# Varying an antibody against ferrous iron transport protein A

The surface this antibody covered on bacterial ferrous iron transport protein A was made of two short helices and a glycine-rich loop. Lysines and an arginine gave it plenty of positive charge, interrupted by acidic side chains and a small nonpolar patch where the helices met.

Target sequence: MMPLTLASVGEENIIKKVGGRPDVKKHLENLGFVAGGSVTVITMMGGNVIVNVKEARVAISKEMAQKIMI

Starting antibody Fv, heavy and light variable domains: VH: EVQLVESGGGLVKPGGSLRLSCAASGFTHGALEMHWVRQTPEKRLEWVATIIIVIGKTYFPDSVKGRFTISRDNAKNSLYLQMNSLRAEDTAVYYCARLEFSYDEPPPDGMAVWGQGTTVTVSS VL: DIVMTQTPLSLSVTPGQPASISCKSSQRIEDSDGDTFLNWYLQKPGQSPQLLIYYASDRASGVPDRFSGSGSGTDFTLKISRVEAEDVGVYYCMQLLEWPDTFGGGTKVEIK

Modelled complex:
Amino acid sequence: MMPLTLASVGEENIIKKVGGRPDVKKHLENLGFVAGGSVTVITMMGGNVIVNVKEARVAISKEMAQKIMI
Amino acid sequence: EVQLVESGGGLVKPGGSLRLSCAASGFTHGALEMHWVRQTPEKRLEWVATIIIVIGKTYFPDSVKGRFTISRDNAKNSLYLQMNSLRAEDTAVYYCARLEFSYDEPPPDGMAVWGQGTTVTVSS
Amino acid sequence: DIVMTQTPLSLSVTPGQPASISCKSSQRIEDSDGDTFLNWYLQKPGQSPQLLIYYASDRASGVPDRFSGSGSGTDFTLKISRVEAEDVGVYYCMQLLEWPDTFGGGTKVEIK
Repeated sequence: MMPLTLASVGEENIIKKVGGRPDVKKHLENLGFVAGGSVTVITMMGGNVIVNVKEARVAISKEMAQKIMI
Repeated sequence: EVQLVESGGGLVKPGGSLRLSCAASGFTHGALEMHWVRQTPEKRLEWVATIIIVIGKTYFPDSVKGRFTISRDNAKNSLYLQMNSLRAEDTAVYYCARLEFSYDEPPPDGMAVWGQGTTVTVSS
Repeated sequence: DIVMTQTPLSLSVTPGQPASISCKSSQRIEDSDGDTFLNWYLQKPGQSPQLLIYYASDRASGVPDRFSGSGSGTDFTLKISRVEAEDVGVYYCMQLLEWPDTFGGGTKVEIK
């Protein structure tokens, strides 16, 4: 299990766990990050990670991406 | 080297106000959360305020809710605690704290890095 | 509010001997994923608190392996396998599962 920030760009991964305290977990779930779901890193740019999750492109901070375990 | 430095403490009468500042330096990553924690003269630690930056939500215990507000200025890399309607029981050393991250391991949640503290004394 | 109760209130230890500190929570501090949101801090004399242990058992970066945390549910323990002079201070547990975040009352560790 590793954080999403270590994923290869373009590689589809299955989310194994969403970390953080409950408020952060709920926020990430509302953005579409759920255990068993698919996520692909599109690019990493400055302090942000652009991902494809469900049917959307979503920008999250690297700090939030570290809470997504693949 | 990461550092948090609190300032703005002092002596104030009951009912008065103070604004505390926390300046952050040396961090290579943005913060998920920032916190204020106080230590009473009896050496008890009490959580006072949290801002979860990525969500934009703030949290307070009932003892300070409605009297304290937490805010930050991202351009100045600073966190603030506005304290109004101060009471004697608010006398404490006030610390700010944030998570320290490593991209090579899961970061700890909660209060990984603490400042040196600033003293607030509320007395007649 | 979740009450955190530490025992003992103070502990006097001969250098090189083990020490053990208990922290009990008034309710379980485990979330639905099985994560235990319990931290241990050390406040050395004249210093601010520093993180020792998070998630009940994970050592923070730079913390010596003589420190270990254990426990689950409501009962938690911090152990120091061989106490050294720099380990003197007040140890606090903290839960961060539910608002408000709450600390134990502290355990003072001294060298005799």

All structures and shifts in binding described here were computed, and none was checked by experiment. Residues are numbered sequentially along each chain, and those called heavy or light belong to the antibody.

In the starting model, heavy Glu33 and light Asp101 formed salt bridges with target Arg21, while aspartates in light CDR1 met target Lys17 and Lys25. Heavy Leu32 rested against the target helix carrying Glu63, Met64 and Lys67. Each trial made one or more swaps in the template, meaning the best design so far, and was compared with it.

## Trial 1: heavy F101V and light L97P

Heavy F101V with light L97P came out behind in the prediction, so the starting design remained the template. Heavy Phe101 had leaned on target Glu63, whereas the shorter valine made no lasting contact. Light position 97 only grazed target Pro22 as either leucine or proline. Losing the ring's reach may explain the result, though proline could also have strained light CDR3.

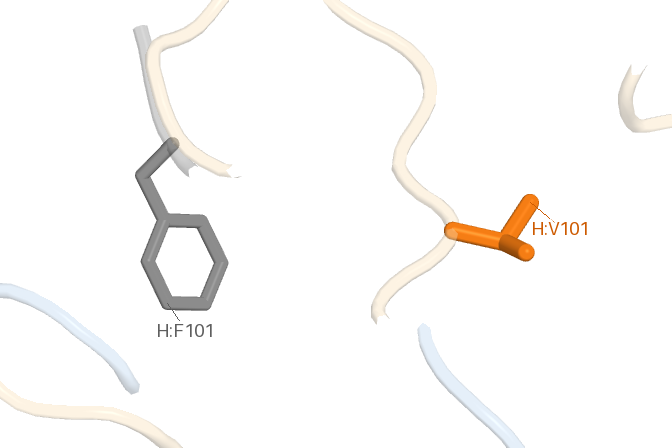
Heavy F101V, with no target residue near enough to draw; close-ups show the old side chain in gray, the new one in orange and target residues in blue. Here and below, any dashes link polar atoms that lie close in one sampled model; some don't hold up in repeat predictions, and the text doesn't count them.

## Trial 2: light D35W, F37E and W99Y

Light D35W, F37E and W99Y together came out level in the prediction and were not kept. Light Trp35 exchanged salt bridges to target Lys17 and Lys25 for packing against Met1 and Lys17. Light Glu37 gave up the ring's contact with target Gly20 and Arg21 but paired with Lys17, while light Tyr99 stayed against target Arg21 without the hydrogen bond to Asp23. Gains, including a bridge from heavy Lys57 to target Asp23, may have offset the losses.

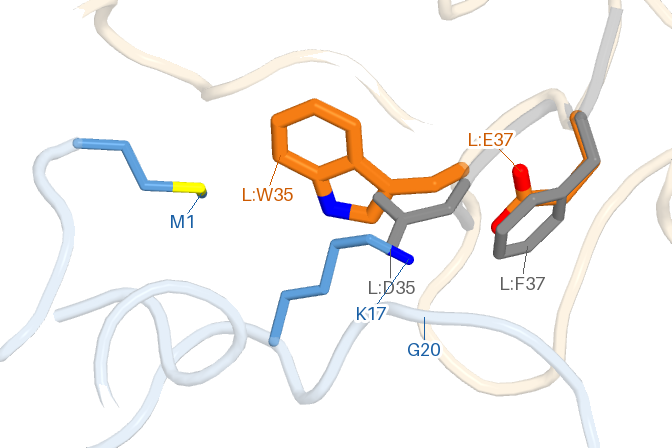
Light D35W and F37E beside target Met1, Lys17 and Gly20.

## Trial 3: heavy G30H

By the model, heavy G30H was about as likely to bind as the template, which stayed in place. The glycine backbone had hydrogen-bonded to target Glu63, and histidine only brushed that residue. The contacts do not explain why losing the bond cost so little.

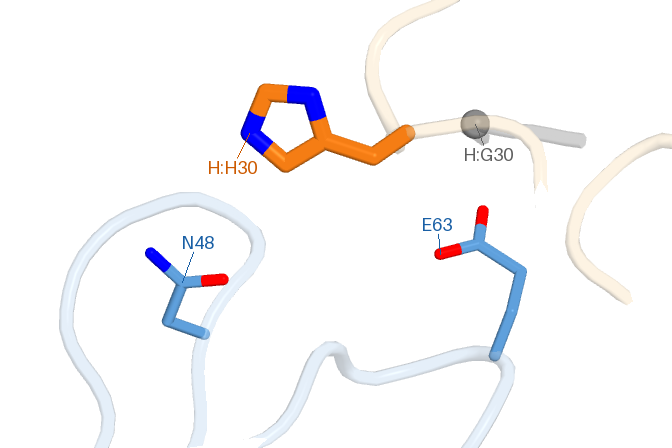
Heavy G30H near target Asn48 and Glu63.

## Trial 4: heavy G30F

Heavy G30F left the prediction essentially unchanged and was set aside. Like histidine, phenylalanine lost the backbone bond and merely skimmed target Glu63, and heavy Ile52 also slipped off target Asp23. There seemed to be room for a ring here, but little for it to hold.

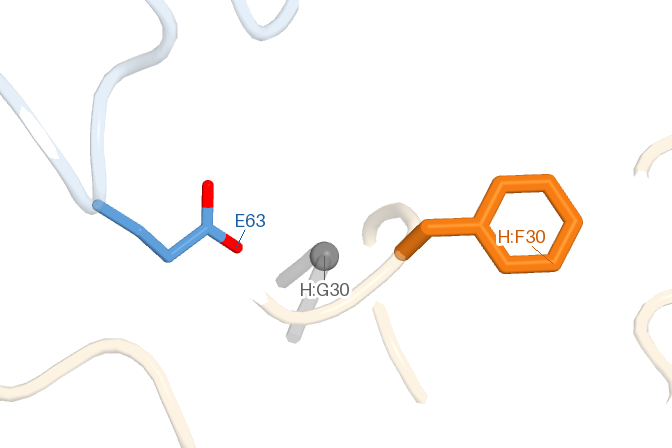
Heavy G30F next to target Glu63.

## Trial 5: heavy E33R, I55V and Y103V

The combination of heavy E33R, I55V and Y103V came out far behind in the prediction and was dropped. In the template, heavy Glu33 had paired with target Arg21, heavy Ile55 had covered target Asp23 and His27, and heavy Tyr103 had lightly touched target Thr5 and Leu6. The variant could not be placed reliably, so its contacts are unknown. Turning a salt bridge into a meeting of like charges is a plausible cause, although that swap was not isolated.

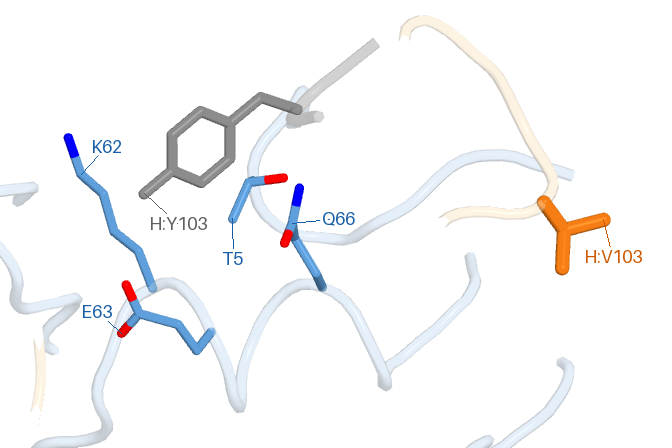
Heavy Y103V, overlaid on the template's pose, with target Thr5, Lys62, Glu63 and Gln66.

## Trial 6: heavy E33R and S102R, light F37M

With heavy E33R, heavy S102R and light F37M, the antibody was far less likely to bind, by the model, and the template stood. Again no dependable binding arrangement emerged. Heavy Ser102 had been marginal against target Gln66, while light Phe37 had lain over target Gly20 and Arg21. The recurrence of heavy E33R strengthened the suspicion of repulsion from target Arg21 without clearing the other swaps.

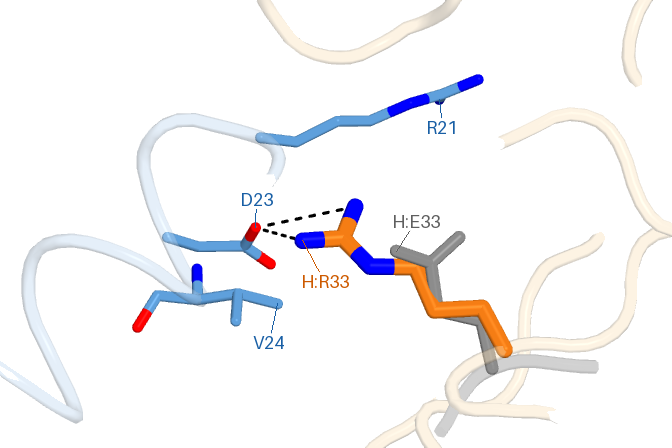
Heavy E33R with target Arg21, Asp23 and Val24.

## Trial 7: heavy S102N

Heavy S102N tied with the template in the prediction and was not carried forward. The faint contact with target Gln66 became a backbone hydrogen bond, and heavy Pro106 and Pro107 picked up target Met69 and Lys67, respectively. A new hydrogen bond often just replaces one to water, which may be why it brought no clear benefit.

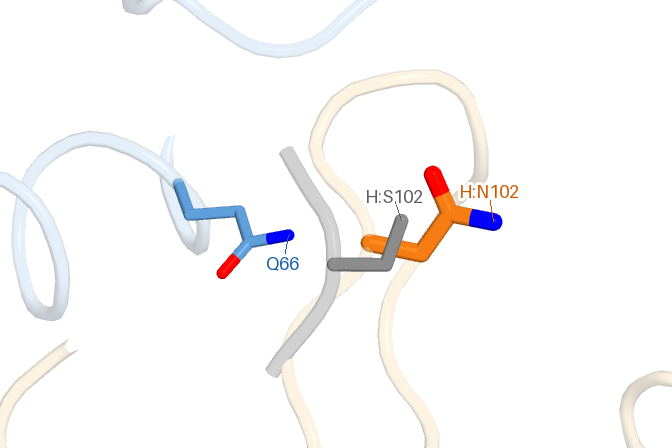
Heavy S102N beside target Gln66.

## Trial 8: heavy V54L and light L97I

Pairing heavy V54L with light L97I made no real difference to the prediction, and neither was kept. The longer heavy Leu54 reached target Val24 as well as Met64, but neighboring heavy Ile52 lost target Asp23. Light Ile97 remained at the fringe of target Pro22. Extra bulk on the nonpolar patch had no evident payoff in this pairing.

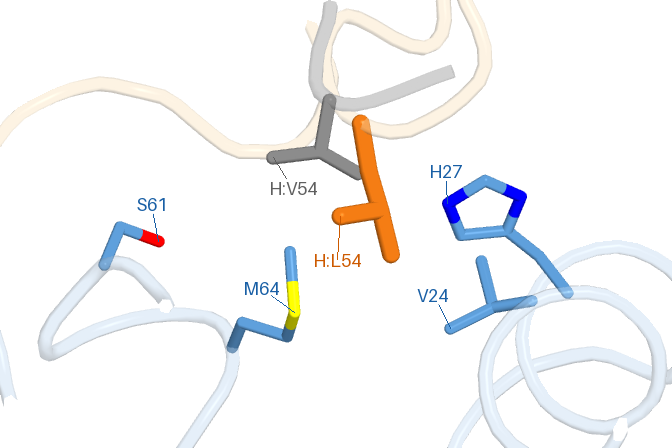
Heavy V54L among target Val24, His27, Ser61 and Met64.

## Trial 9: heavy G30K, V54A and L99D

Heavy G30K, V54A and L99D came out ahead in the prediction, and this variant became the template. Heavy Lys30 retained the backbone bond to target Glu63, heavy Ala54 still met target Met64, and heavy position 99 had no stable contact before or after. Elsewhere, heavy Glu105 reached target Met69, and light Asp35 lost its bridge to target Lys25.

These contacts do not readily explain the gain. Longer-range attraction is possible, since a lysine now sat near target Glu63 and an aspartate had been added opposite a largely positive surface, but no single swap can take the credit.

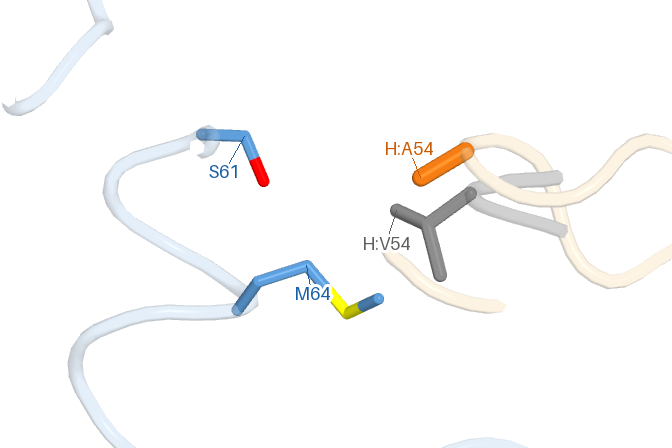
Heavy V54A near target Ser61 and Met64.

## Trial 10: heavy P107G

The model rated heavy P107G more likely to bind, and the swap joined the template. Proline had rested on target Gln66, while glycine scarcely reached target Lys67. The gains lay elsewhere: heavy Leu32 settled against target Glu63 and Lys67, and heavy Lys30 traded its backbone bond to Glu63 for packing. Glycine permits backbone shapes that proline forbids, so a freer heavy CDR3 may have let the neighboring loop sit better on the helix.

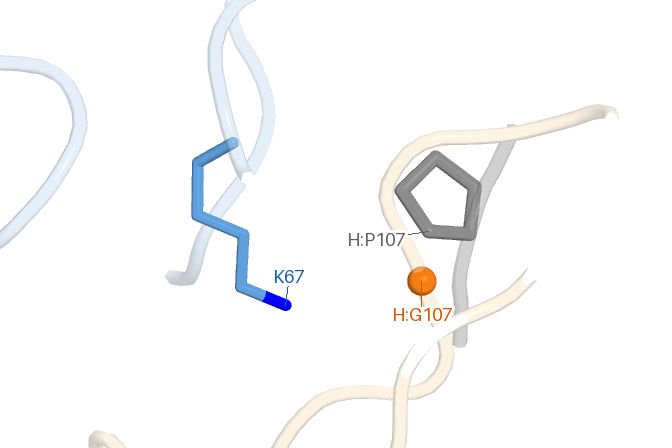
Heavy P107G alongside target Lys67.

## Trial 11: light Y55K

Light Y55K came out even in the prediction and was left out. Tyrosine had made only glancing contact with target Gly20, and lysine put a positive charge near target Lys17. Any repulsion was apparently mild, perhaps because a flexible side chain at the rim can turn toward water.

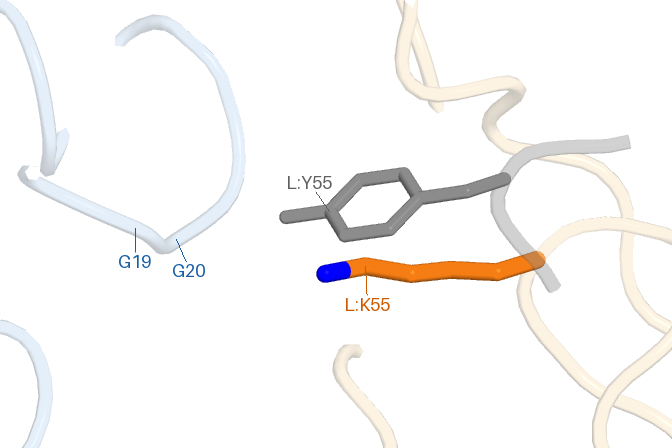
Light Y55K near target Gly19 and Gly20.

## Trial 12: heavy I53E and light W99Y

Together, heavy I53E and light W99Y came out ahead in the prediction, and both entered the template. Heavy position 53 had no persistent target contact in either form. Light Tyr99 preserved tryptophan's packing against target Arg21 and its hydrogen bond to Asp23. Meanwhile, heavy Lys30 gained a salt bridge to target Glu63, heavy Ile55 moved from target Val24 to Asp23, and heavy Asp109 reached target Arg21. The benefit may have come from this wider adjustment, with either swap contributing.

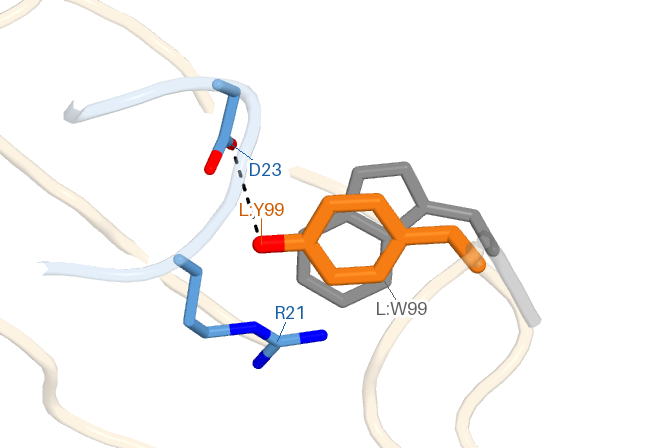
Light W99Y with target Arg21 and Asp23.

## Trial 13: light F37Y

Light F37Y was neither more nor less likely to bind, by the model, so phenylalanine stayed. Tyrosine kept the ring against target Arg21 and Pro22 and added hydrogen bonds to target Lys25 and the Gly20 backbone. The cost of taking its hydroxyl out of water may have canceled their value.

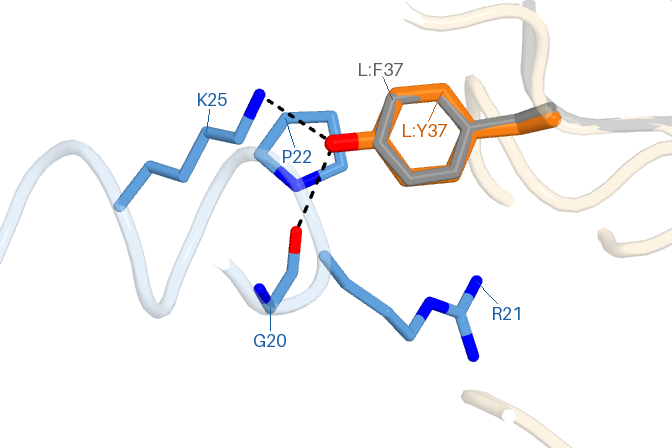
Light F37Y beside target Gly20, Arg21, Pro22 and Lys25.

## Trial 14: heavy Y59N and light D101S

The variant with heavy Y59N and light D101S fell behind in the prediction and was discarded. Heavy Asn59 still hydrogen-bonded to target Asp23, but neutral light Ser101 could not replace the salt bridge to target Arg21. The antibody shifted, separating heavy Leu32 from target Met64 and breaking a bridge that heavy Asp99 had by then formed with target Lys67. The lost charge is a reasonable suspect, though removing the tyrosine ring may also have mattered.

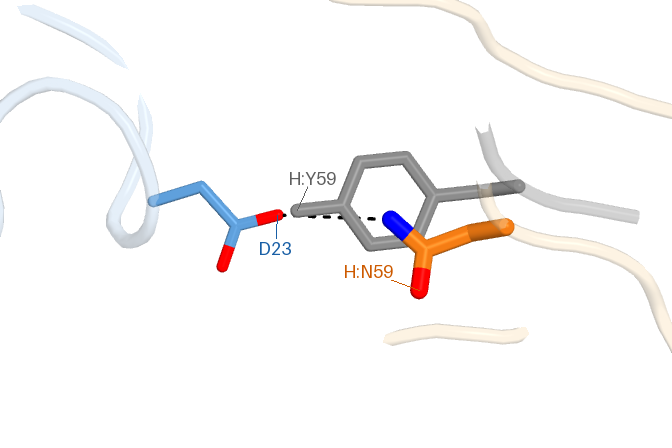
Heavy Y59N next to target Asp23.

## Trial 15: heavy D104S

The prediction for heavy D104S was on a par with the template, which was retained. Aspartate and serine both sat at the very edge of target Met1 and Met69, suggesting that this charge had little role in the interface.

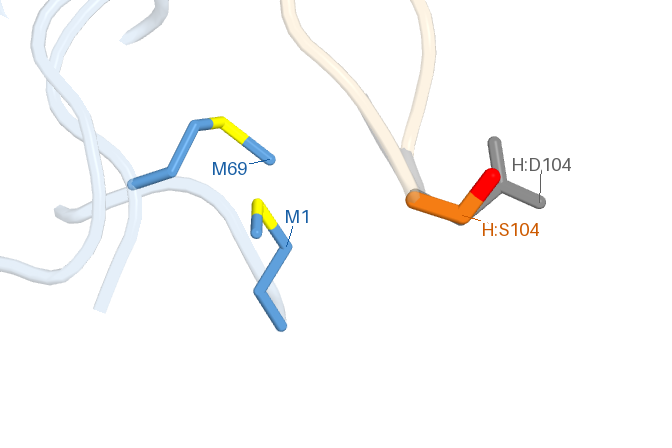
Heavy D104S near target Met1 and Met69.

## Trial 16: light Y99W and D101E

Light Y99W with D101E left the antibody about as likely to bind, by the model, and was not adopted. The restored tryptophan engaged target Arg21 and Asp23 as tyrosine had, and glutamate maintained the salt bridge to target Arg21. Both swaps conserved the local chemistry, which probably explains the tie and cautions against crediting tyrosine alone for trial 12.

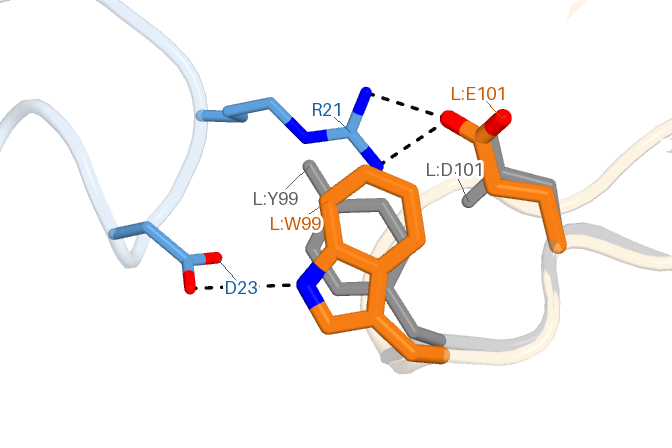
Light Y99W and D101E with target Arg21 and Asp23.

## Trial 17: heavy L32K

Heavy L32K came out far behind in the prediction and was rejected. Leucine had nestled among target Val24, Glu63, Met64 and Lys67, spanning both helices. Lysine touched only Glu63, and heavy Lys30 lost its salt bridge to that target residue. This lone swap probably put a charge where the surface favored hydrocarbon, close to the already positive target Lys67.

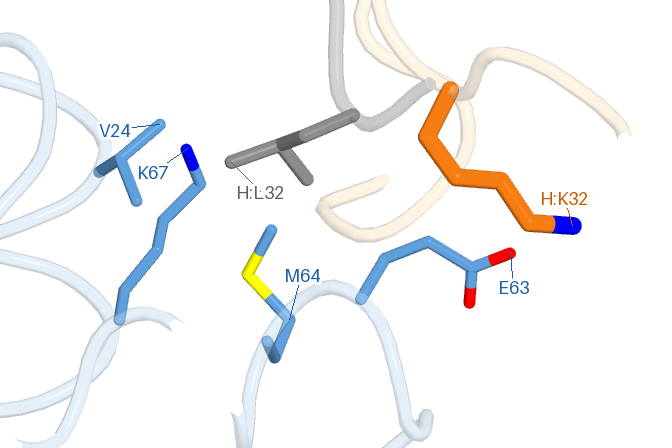
Heavy L32K among target Val24, Glu63, Met64 and Lys67.

## The resulting design

The best design overall was the template from trial 12, carrying heavy G30K, I53E, V54A, L99D and P107G, plus light W99Y. It came out far ahead of the start in the prediction, with a confidently modeled interface.

Final sequence: VH: EVQLVESGGGLVKPGGSLRLSCAASGFTHKALEMHWVRQTPEKRLEWVATIIEAIGKTYFPDSVKGRFTISRDNAKNSLYLQMNSLRAEDTAVYYCARDEFSYDEPGPDGMAVWGQGTTVTVSS VL: DIVMTQTPLSLSVTPGQPASISCKSSQRIEDSDGDTFLNWYLQKPGQSPQLLIYYASDRASGVPDRFSGSGSGTDFTLKISRVEAEDVGVYYCMQLLEYPDTFGGGTKVEIK

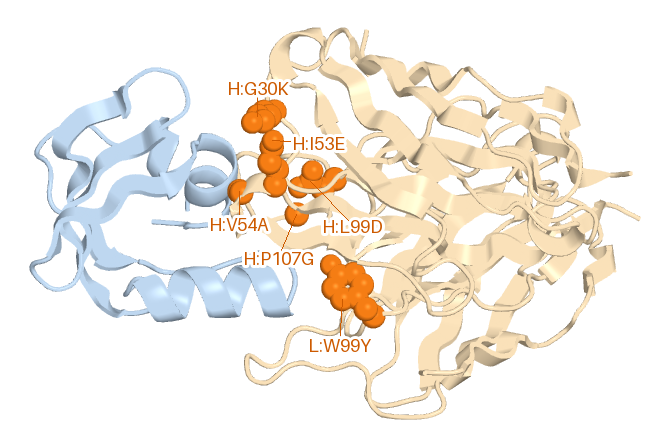
The whole final complex, with the target in pale blue, the antibody in pale orange and side chains that differ from the start as orange spheres.

## What this target wants from a binder

The predictions favored a nonpolar side chain where the target's helices met. Heavy Leu32 was the clearest case, with heavy Ile52, Ala54 and Ile55 helping to cover the patch around target Val24 and Met64.

Around that patch, they favored complementary charges. Target Arg21 was met by heavy Glu33 and an acid at light position 101, with aromatic rings alongside: phenylalanine or tyrosine at light 37, and tyrosine or tryptophan at light 99. The latter position shared hydrogen bonding to target Asp23 with heavy Tyr59. Heavy Asp99 and Asp109 paired with target Lys67, and heavy Lys30 with target Glu63. Light Asp31, Asp33 and Asp35 faced the target's Lys17 and Lys25 patch, though that region tolerated some rearrangement. In heavy CDR3, glycine was preferred to proline at position 107.

The predictions argued most directly against lysine at heavy 32. Arginine at heavy 33, loss of the acid at light 101 and loss of the ring at heavy 101 also looked worth avoiding, although each was tested only alongside other swaps. Extra hydrogen bonds or larger side chains did not by themselves improve predicted binding.